# Fitting a nanobody to a strand edge and an acidic helix on APE_0207

This site on the UPF0148 protein APE_0207 from Aeropyrum pernix posed a mixed chemical problem. A strand offered backbone hydrogen bonds, a loop offered small nonpolar surfaces, and a helix carried carboxylates that are costly to bury without partners.

Target: MGGEGPGSDDIVKKMAQLMMQGAVMLDKTCPADGLPLFKLKTGDVVCPVHGKVVIVASDEEARDVEVEEIIREVRYRAARNVMKGLEEDNVDTVSKWLGVLETAERILAIRRGSRQGQGSVRGEGRESK

Starting nanobody: QVQLVESGGGLVQAGGSLRLSCAASGLVSIISAMAWFRRAPGKEREFVAAIDWSDGRTYYADSVKGRFTISRDHAKNTVSLQMNSLRPEDTAVYYCAAVRGFPSPLGSWFIVTVYWGQGTRVTVSA

Co-folded model of the target and the binder:
């Protein structure tokens, strides 16, 4: 009896659900589990078992993904703290967290441009205005 | 932190067999799977076979099922690919890969790090 991961029925259902939602099955498979990869309309790549996946070629790239995740969390929390400051009529709190939010957005924009520049000749090479 | 050394490539006639080997060294405890990929001239790299490092479950591309067998020697941290009934379309550079999969700290992503070998050329003559 197999060394199967999650039940076969669950995997088939997840694959069908992805395709019904407009995801495109790729010719490539997940290196971790051998299942077909799917590309969502958002551009995210998913494995039916692991969800959103990022495939990298080095430990440094893996760490970069971890850092990006953290910055996204900082962005989220900064926005929430701005709202808390507004509710308390605390301009200092609002000002400080808006600064954090701006910095997080700037970092994410820089990282997005770097990824597109690596994969694109035109769009993100600082040439498009 | 994982280094891979491949061997066993060469020239073989159609219908023949070859056995590829790949030895992993370095921080091998993080490896969750090992795999073979190949790249034929003018084509993108494609999956060939994989083996789960803990339970030994194997996976094959449809094009090689029944002809290729992936196996492991857990003690030597070595994966092998036995290639039988070779065809000219199997001609490619074969890459060994070690795979580490883990969730990101906040769980937004499953991070799959692939450590690649340098490749070994397999040529199948008609």
């Amino acid at each position: 009896m197999g060394g199967e991961g999650p039940g076969s029925d669950d995997i088939v259902k997840k694959m069908a659900q992805l395709m019904m939602q407009g995801a495109v099955m790729l010719d490539k498979t997940c290196p971790a589990d051998g299942l077909p990869l799917f590309k969502l309309k958002t551009g995210d790549v998913v494995c039916p078992v692991h969800g959103k996946v990022v495939i990298v070629a080095s430990d440094e790239e893996a760490r970069d993904v971890e850092v990006e995740e953290i910055i996204r969390e900082v962005r989220y929390r900064a926005a929430r703290n701005v709202m808390k400051g507004l509710e308390e009529d605390n301009v200092d709190t609002v000002s400080k967290w808006l600064g954090v939010l701006e910095t997080a957005e700037r970092i994410l924009a820089i990282r997005r441009g770097s990824r597109q520049g690596q994969g694109s000749v035109r769009g993100e090479g600082r040439e498009s205005k | 932190q994982v280094q891979l050394v491949e061997s066993g490539g060469g020239l073989v006639q159609a219908g023949g067999s070859l056995r590829l080997s790949c030895a992993a060294s370095g921080l091998v405890s993080i490896i969750s799977a090992m795999a073979w990929f190949r790249r034929a001239p003018g084509k993108e790299r494609e999956f060939v076979a994989a083996i789960d490092w803990s339970d030994g479950r194997t996976y094959y591309a449809d094009s090689v099922k029944g002809r290729f067998t992936i196996s492991r020697d857990h003690a030597k941290n070595t994966v092998s690919l036995q290639m039988n009934s070779l065809r000219p379309e199997d001609t490619a550079v074969y890459y060994c890969a070690a795979v580490r999969g883990f969730p990101s700290p906040l769980g937004s992503w499953f991070i799959v790090t692939v450590y690649w070998g340098q490749g070994t050329r397999v040529t199948v003559s008609a």

The structures and binding effects described here are computed predictions, not measurements. Numbering runs sequentially along each chain and follows no antibody scheme. Every mutation was made in the binder, on the running best.

## Trial 1: Y to D at position 59, P to H at position 105

In CDR2, Y59 rested against target D33, while P105 in CDR3 lay against target E66. The double mutant was flagged as probably indistinguishable from the running best and was dropped. D59 only grazed target G34, and H105 made a backbone hydrogen bond to target E66. A loss and a gain may have cancelled.

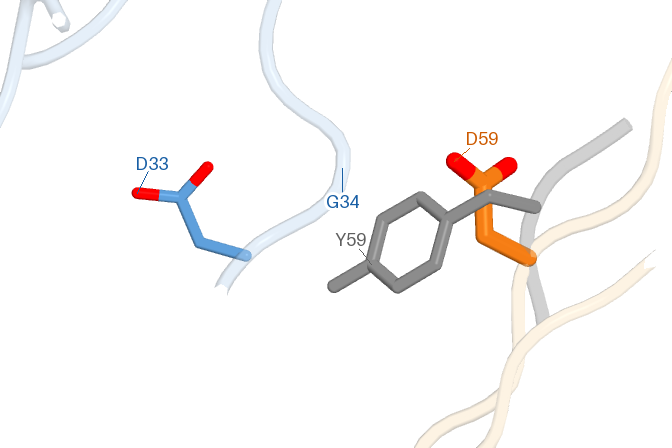
Y to D at position 59, with the old side chain gray, the new one orange, and target D33 and G34 blue. Dashes in these pictures mark polar contacts in a single prediction; a bond that most other predictions lack is treated as absent in the text.

## Trial 2: S to G at position 104, V to L at position 112

In CDR3, S104 hydrogen-bonded to target E69. V112 paired its backbone with target V54 and V56 and touched P31 and I55. Compared with the running best, these mutations produced tighter predicted binding, and both were kept.

L112 retained those contacts and also reached target V53, while G104 gave up the hydrogen bond. Leucine plausibly filled the nonpolar patch better, although neither mutation was tested alone.

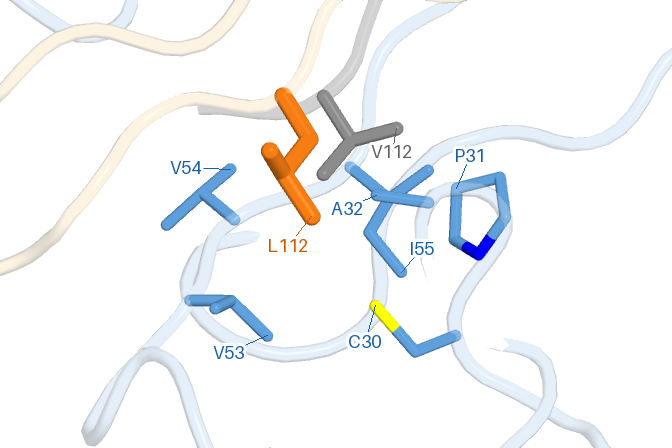
V to L at position 112, with target P31, V53, V54 and I55.

## Trial 3: F to W at position 110

F110 in CDR3 leaned on target H50 and paired its backbone with target K52 and V54. Tryptophan registered as a predicted regression and was discarded. The pairing survived, but the H50 contact went, as did contacts from binder G107 and S108 to target E69. The larger ring may have been hard to accommodate.

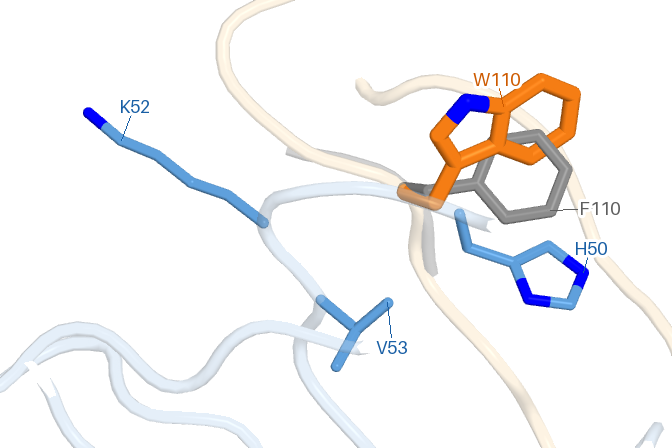
F to W at position 110, with target H50, K52 and V53.

## Trial 4: V to M at position 114

V114 in CDR3 touched target P31 and paired its backbone with target V56. The predicted outcome for engagement was a large loss, so valine stayed. Methionine added contact with target I55, but binder F102, L106 and G107 lost contacts with the helix. A longer side chain here may have disturbed how the loop sat.

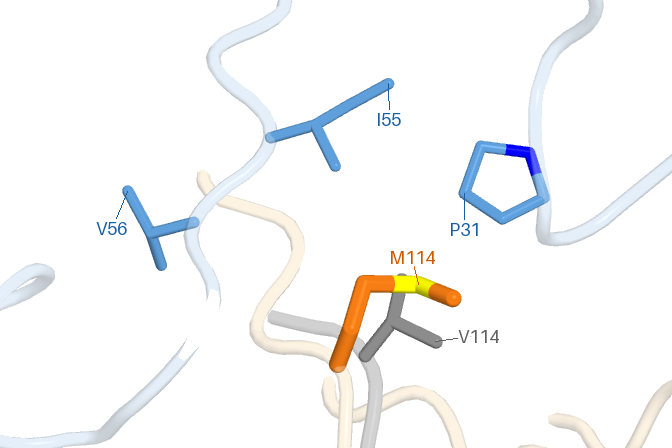
V to M at position 114, with target P31, I55 and V56.

## Trial 5: P to L at position 105, L to G at position 106

Both CDR3 residues lay along the target helix, P105 against E66 and I70, and L106 against E69 and E73. The mutations greatly loosened the modelled grip and were rejected. L105 kept proline's partners, but G106 retained only a backbone hydrogen bond to target E69. Lost leucine packing and added flexibility were both plausible causes.

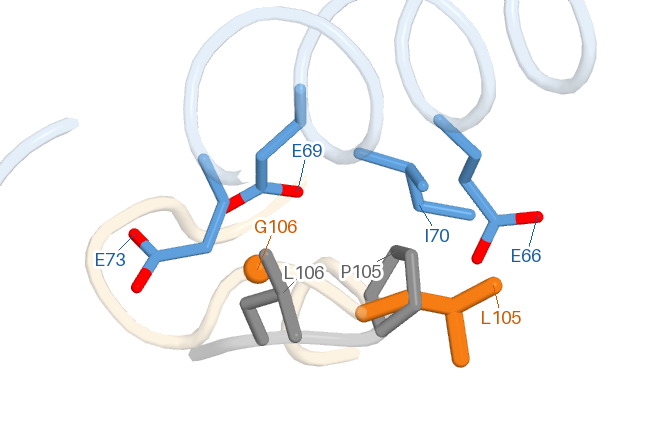
P to L at position 105 and L to G at position 106, with target E66, E69, I70 and E73.

## Trial 6: P to T at position 105, W to K at position 109

P105 touched target E66 and I70, while W109, also in CDR3, spanned target K52, V54, V65, E69 and R122. With these mutations, the binder was expected to bind much as before, and neither was kept.

T105 hydrogen-bonded to target E66, and K109 formed a salt bridge with target D44. Those gains may have been offset by the loss of backbone hydrogen bonds from binder residues 106 to 108 to target E69.

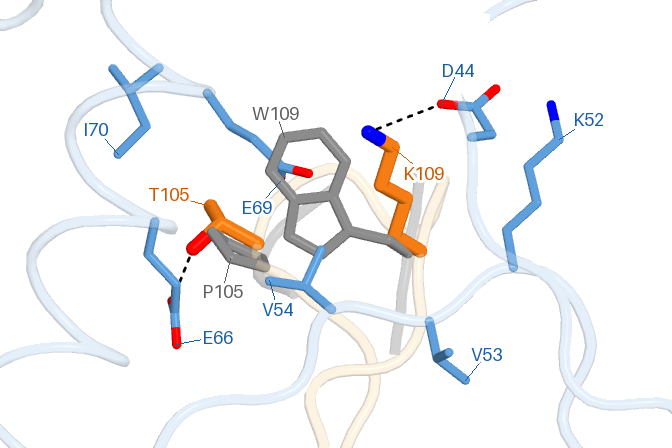
P to T at position 105 and W to K at position 109, with target D44, K52, V54, E66 and I70.

## Trial 7: R to T at position 57

R57 in CDR2 had no consistent target partner in the running best. Threonine was flagged as binding far more loosely in the prediction and was dropped. It skimmed target residues G2 to G5, and the whole binder shifted, with framework F37 and F47 leaving target P31 and G34. The local contacts did not explain that shift.

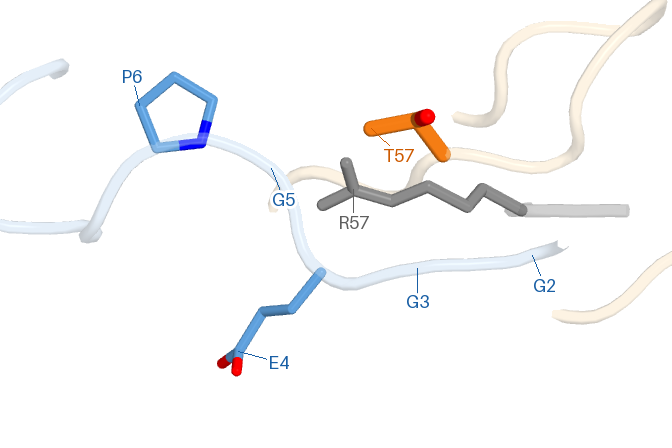
R to T at position 57, with target G2, G3, E4, G5 and P6.

## Trial 8: F to R at position 102

F102 in CDR3 lay against target E66. Arginine produced slightly tighter predicted binding than the running best and was carried forward. It formed a salt bridge with that glutamate, which binder I111 now also touched. A positive charge probably suited the acidic helix better than a phenyl ring did.

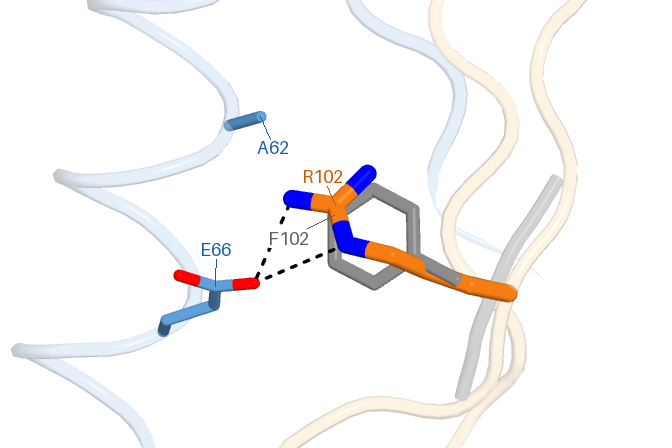
F to R at position 102, with target A62 and E66.

## Trial 9: F to K at position 110

F110 still touched target H50 beside its backbone pairing. Lysine registered as no predicted change, so phenylalanine stayed. K110 kept the same contacts, although binder L106 and S108 lost some with target E69. The main chain seemed to matter more here than the ring.

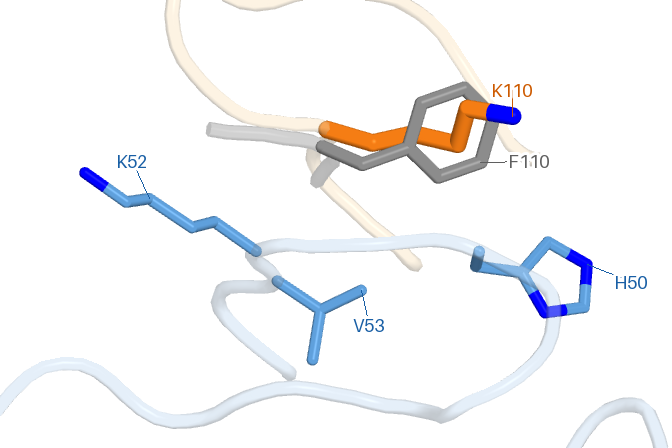
F to K at position 110, with target H50, K52 and V53.

## Trial 10: W to F at position 109

W109 bridged the target's strand (K52, V54) and helix (V65, E69). The computed outcome was a slight improvement, and this became the running best. Phenylalanine reached the same residues, suggesting that a smaller ring sufficed. Binder L106 and S108 lost backbone hydrogen bonds to target E69, so the contacts left the gain unexplained.

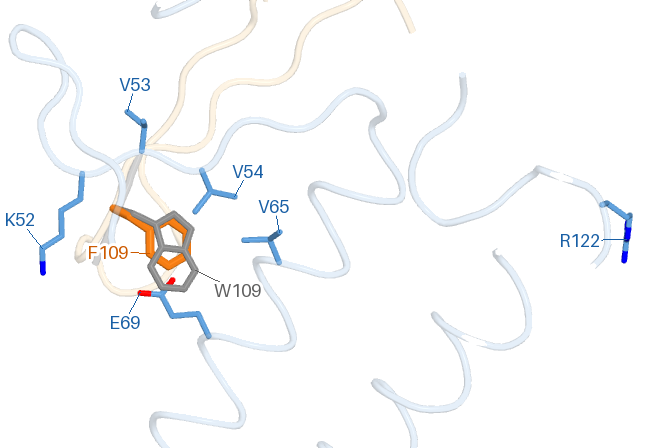
W to F at position 109, with target K52, V54, V65 and E69.

## Trial 11: R to T at position 57

In the binder now carrying R102 and F109, R57 just brushed target G7. The mutation left the modelled grip about as it was and was not kept. T57 settled against target P6, while binder Y60 and K65 met target E4. The contrast with trial 7 suggested that the effect depended on the rest of the binder.

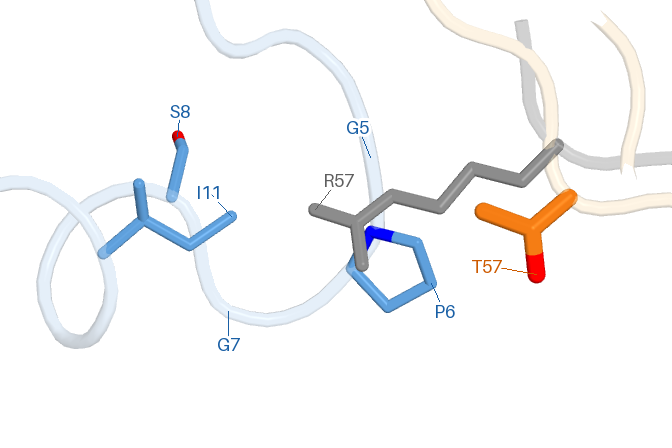
R to T at position 57, with target G5, P6 and G7.

## Trial 12: Y to V at position 59

Y59 rested on D33 in the target loop. With valine, the binder was predicted to bind slightly less avidly, so tyrosine stayed. V59 scarcely reached that aspartate, perhaps being too short. The contact seemed a modest one, since trial 1 had also lost it with little net effect.

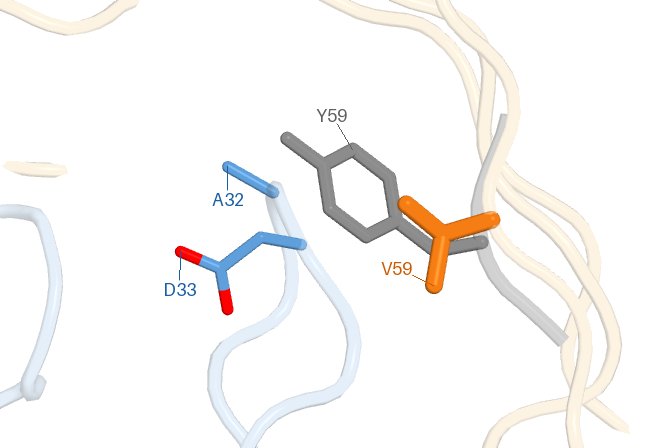
Y to V at position 59, with target A32 and D33.

## Trial 13: F to K at position 110

F110, now next to binder F109, still leaned on target H50. Lysine was flagged as slightly tighter in predicted binding and joined the running best. It lost the H50 contact but kept the backbone pairing, and binder I111 gained target A62. Given the neutral result in trial 9, the benefit may have depended on the smaller neighbouring ring.

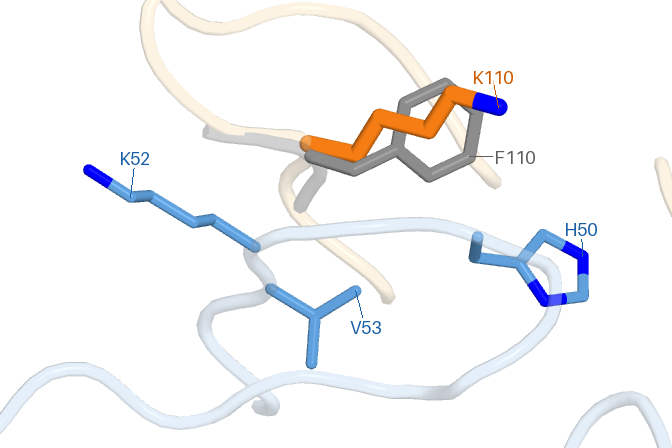
F to K at position 110, with target H50, K52 and V53.

## Trial 14: T to I at position 113

T113 in CDR3 sat against target V56 and S58. Isoleucine registered as a slight predicted regression and was dropped. It additionally reached target A62, but binder I111 lost its hold on target A62 and V65. The bulkier side chain may have crowded I111 out.

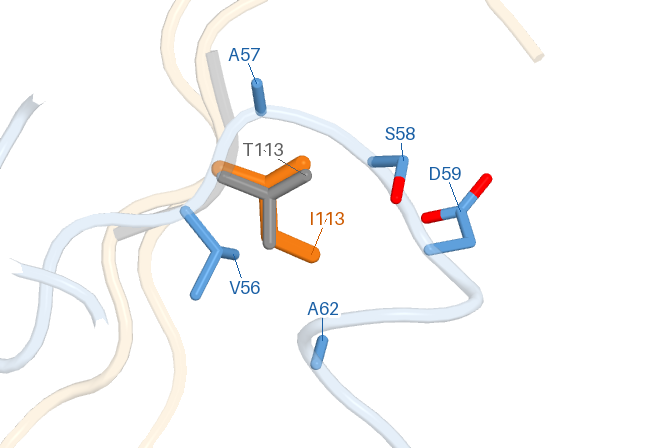
T to I at position 113, with target V56, S58 and A62.

## Trial 15: Y to N at position 115

Y115 in CDR3 lay against target D59 and hydrogen-bonded to it. The predicted outcome was essentially no change, and tyrosine was retained. Asparagine found no lasting partner, so the original interaction probably added little, perhaps because water could replace it.

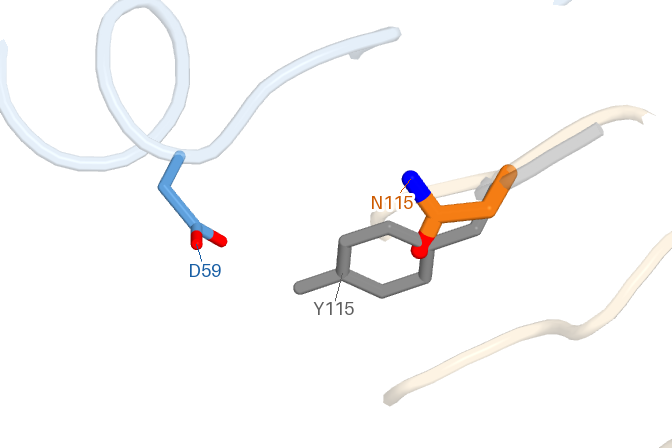
Y to N at position 115, with target D59.

## Trial 16: V to M at position 114

V114 still touched target P31 and paired with target V56. Methionine slightly loosened the modelled grip and was rejected. It preserved both interactions, but binder V99 lost target A32. As in trial 4, the extra length seemed to unsettle other contacts, though at a much smaller cost.

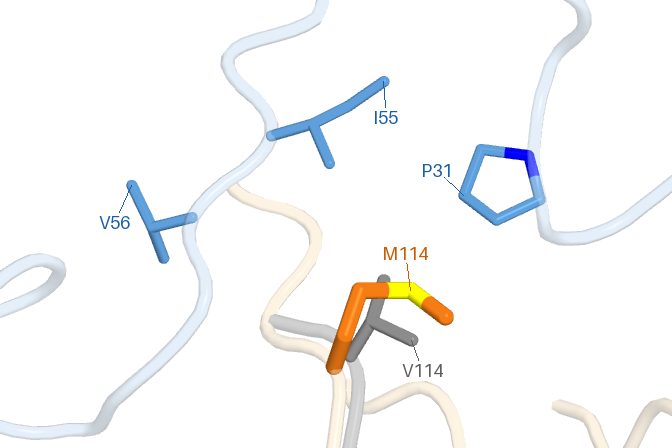
V to M at position 114, with target P31, I55 and V56.

## The overall best and what the target wanted

The design from trial 13 ranked highest, with far better predicted binding than the start. It carried R102, G104, F109, K110 and L112, all in CDR3, and its interface was modelled with confidence.

Final nanobody: QVQLVESGGGLVQAGGSLRLSCAASGLVSIISAMAWFRRAPGKEREFVAAIDWSDGRTYYADSVKGRFTISRDHAKNTVSLQMNSLRPEDTAVYYCAAVRGRPGPLGSFKILTVYWGQGTRVTVSA

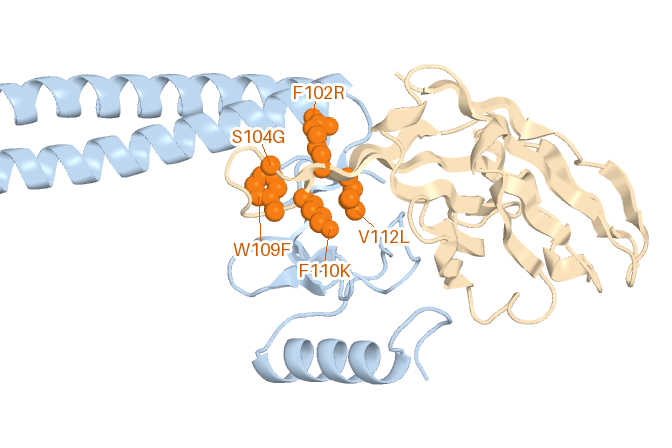
The final complex, with the target pale blue, the binder pale orange, and side chains that differ from the start as orange spheres.

The predictions favored a CDR3 that paired with the target strand through the backbone of binder positions 110, 112 and 114. Leucine suited position 112, at least alongside G104, and compact valine suited 114. Position 110 needed no ring and accepted lysine.

Against the target helix, they favored arginine at binder position 102, phenylalanine at 109, and keeping P105 and L106, with I111 adding nonpolar contact. Binder F37, F47, Y59 and V99 covered the target loop from P31 to G34, whereas binder Y115 appeared dispensable.

They disfavored extra bulk along the binder's paired strand, namely tryptophan at 110, isoleucine at 113 and methionine at 114. They also argued against valine at 59 and against threonine at 57, which was neutral in one background and very costly in another.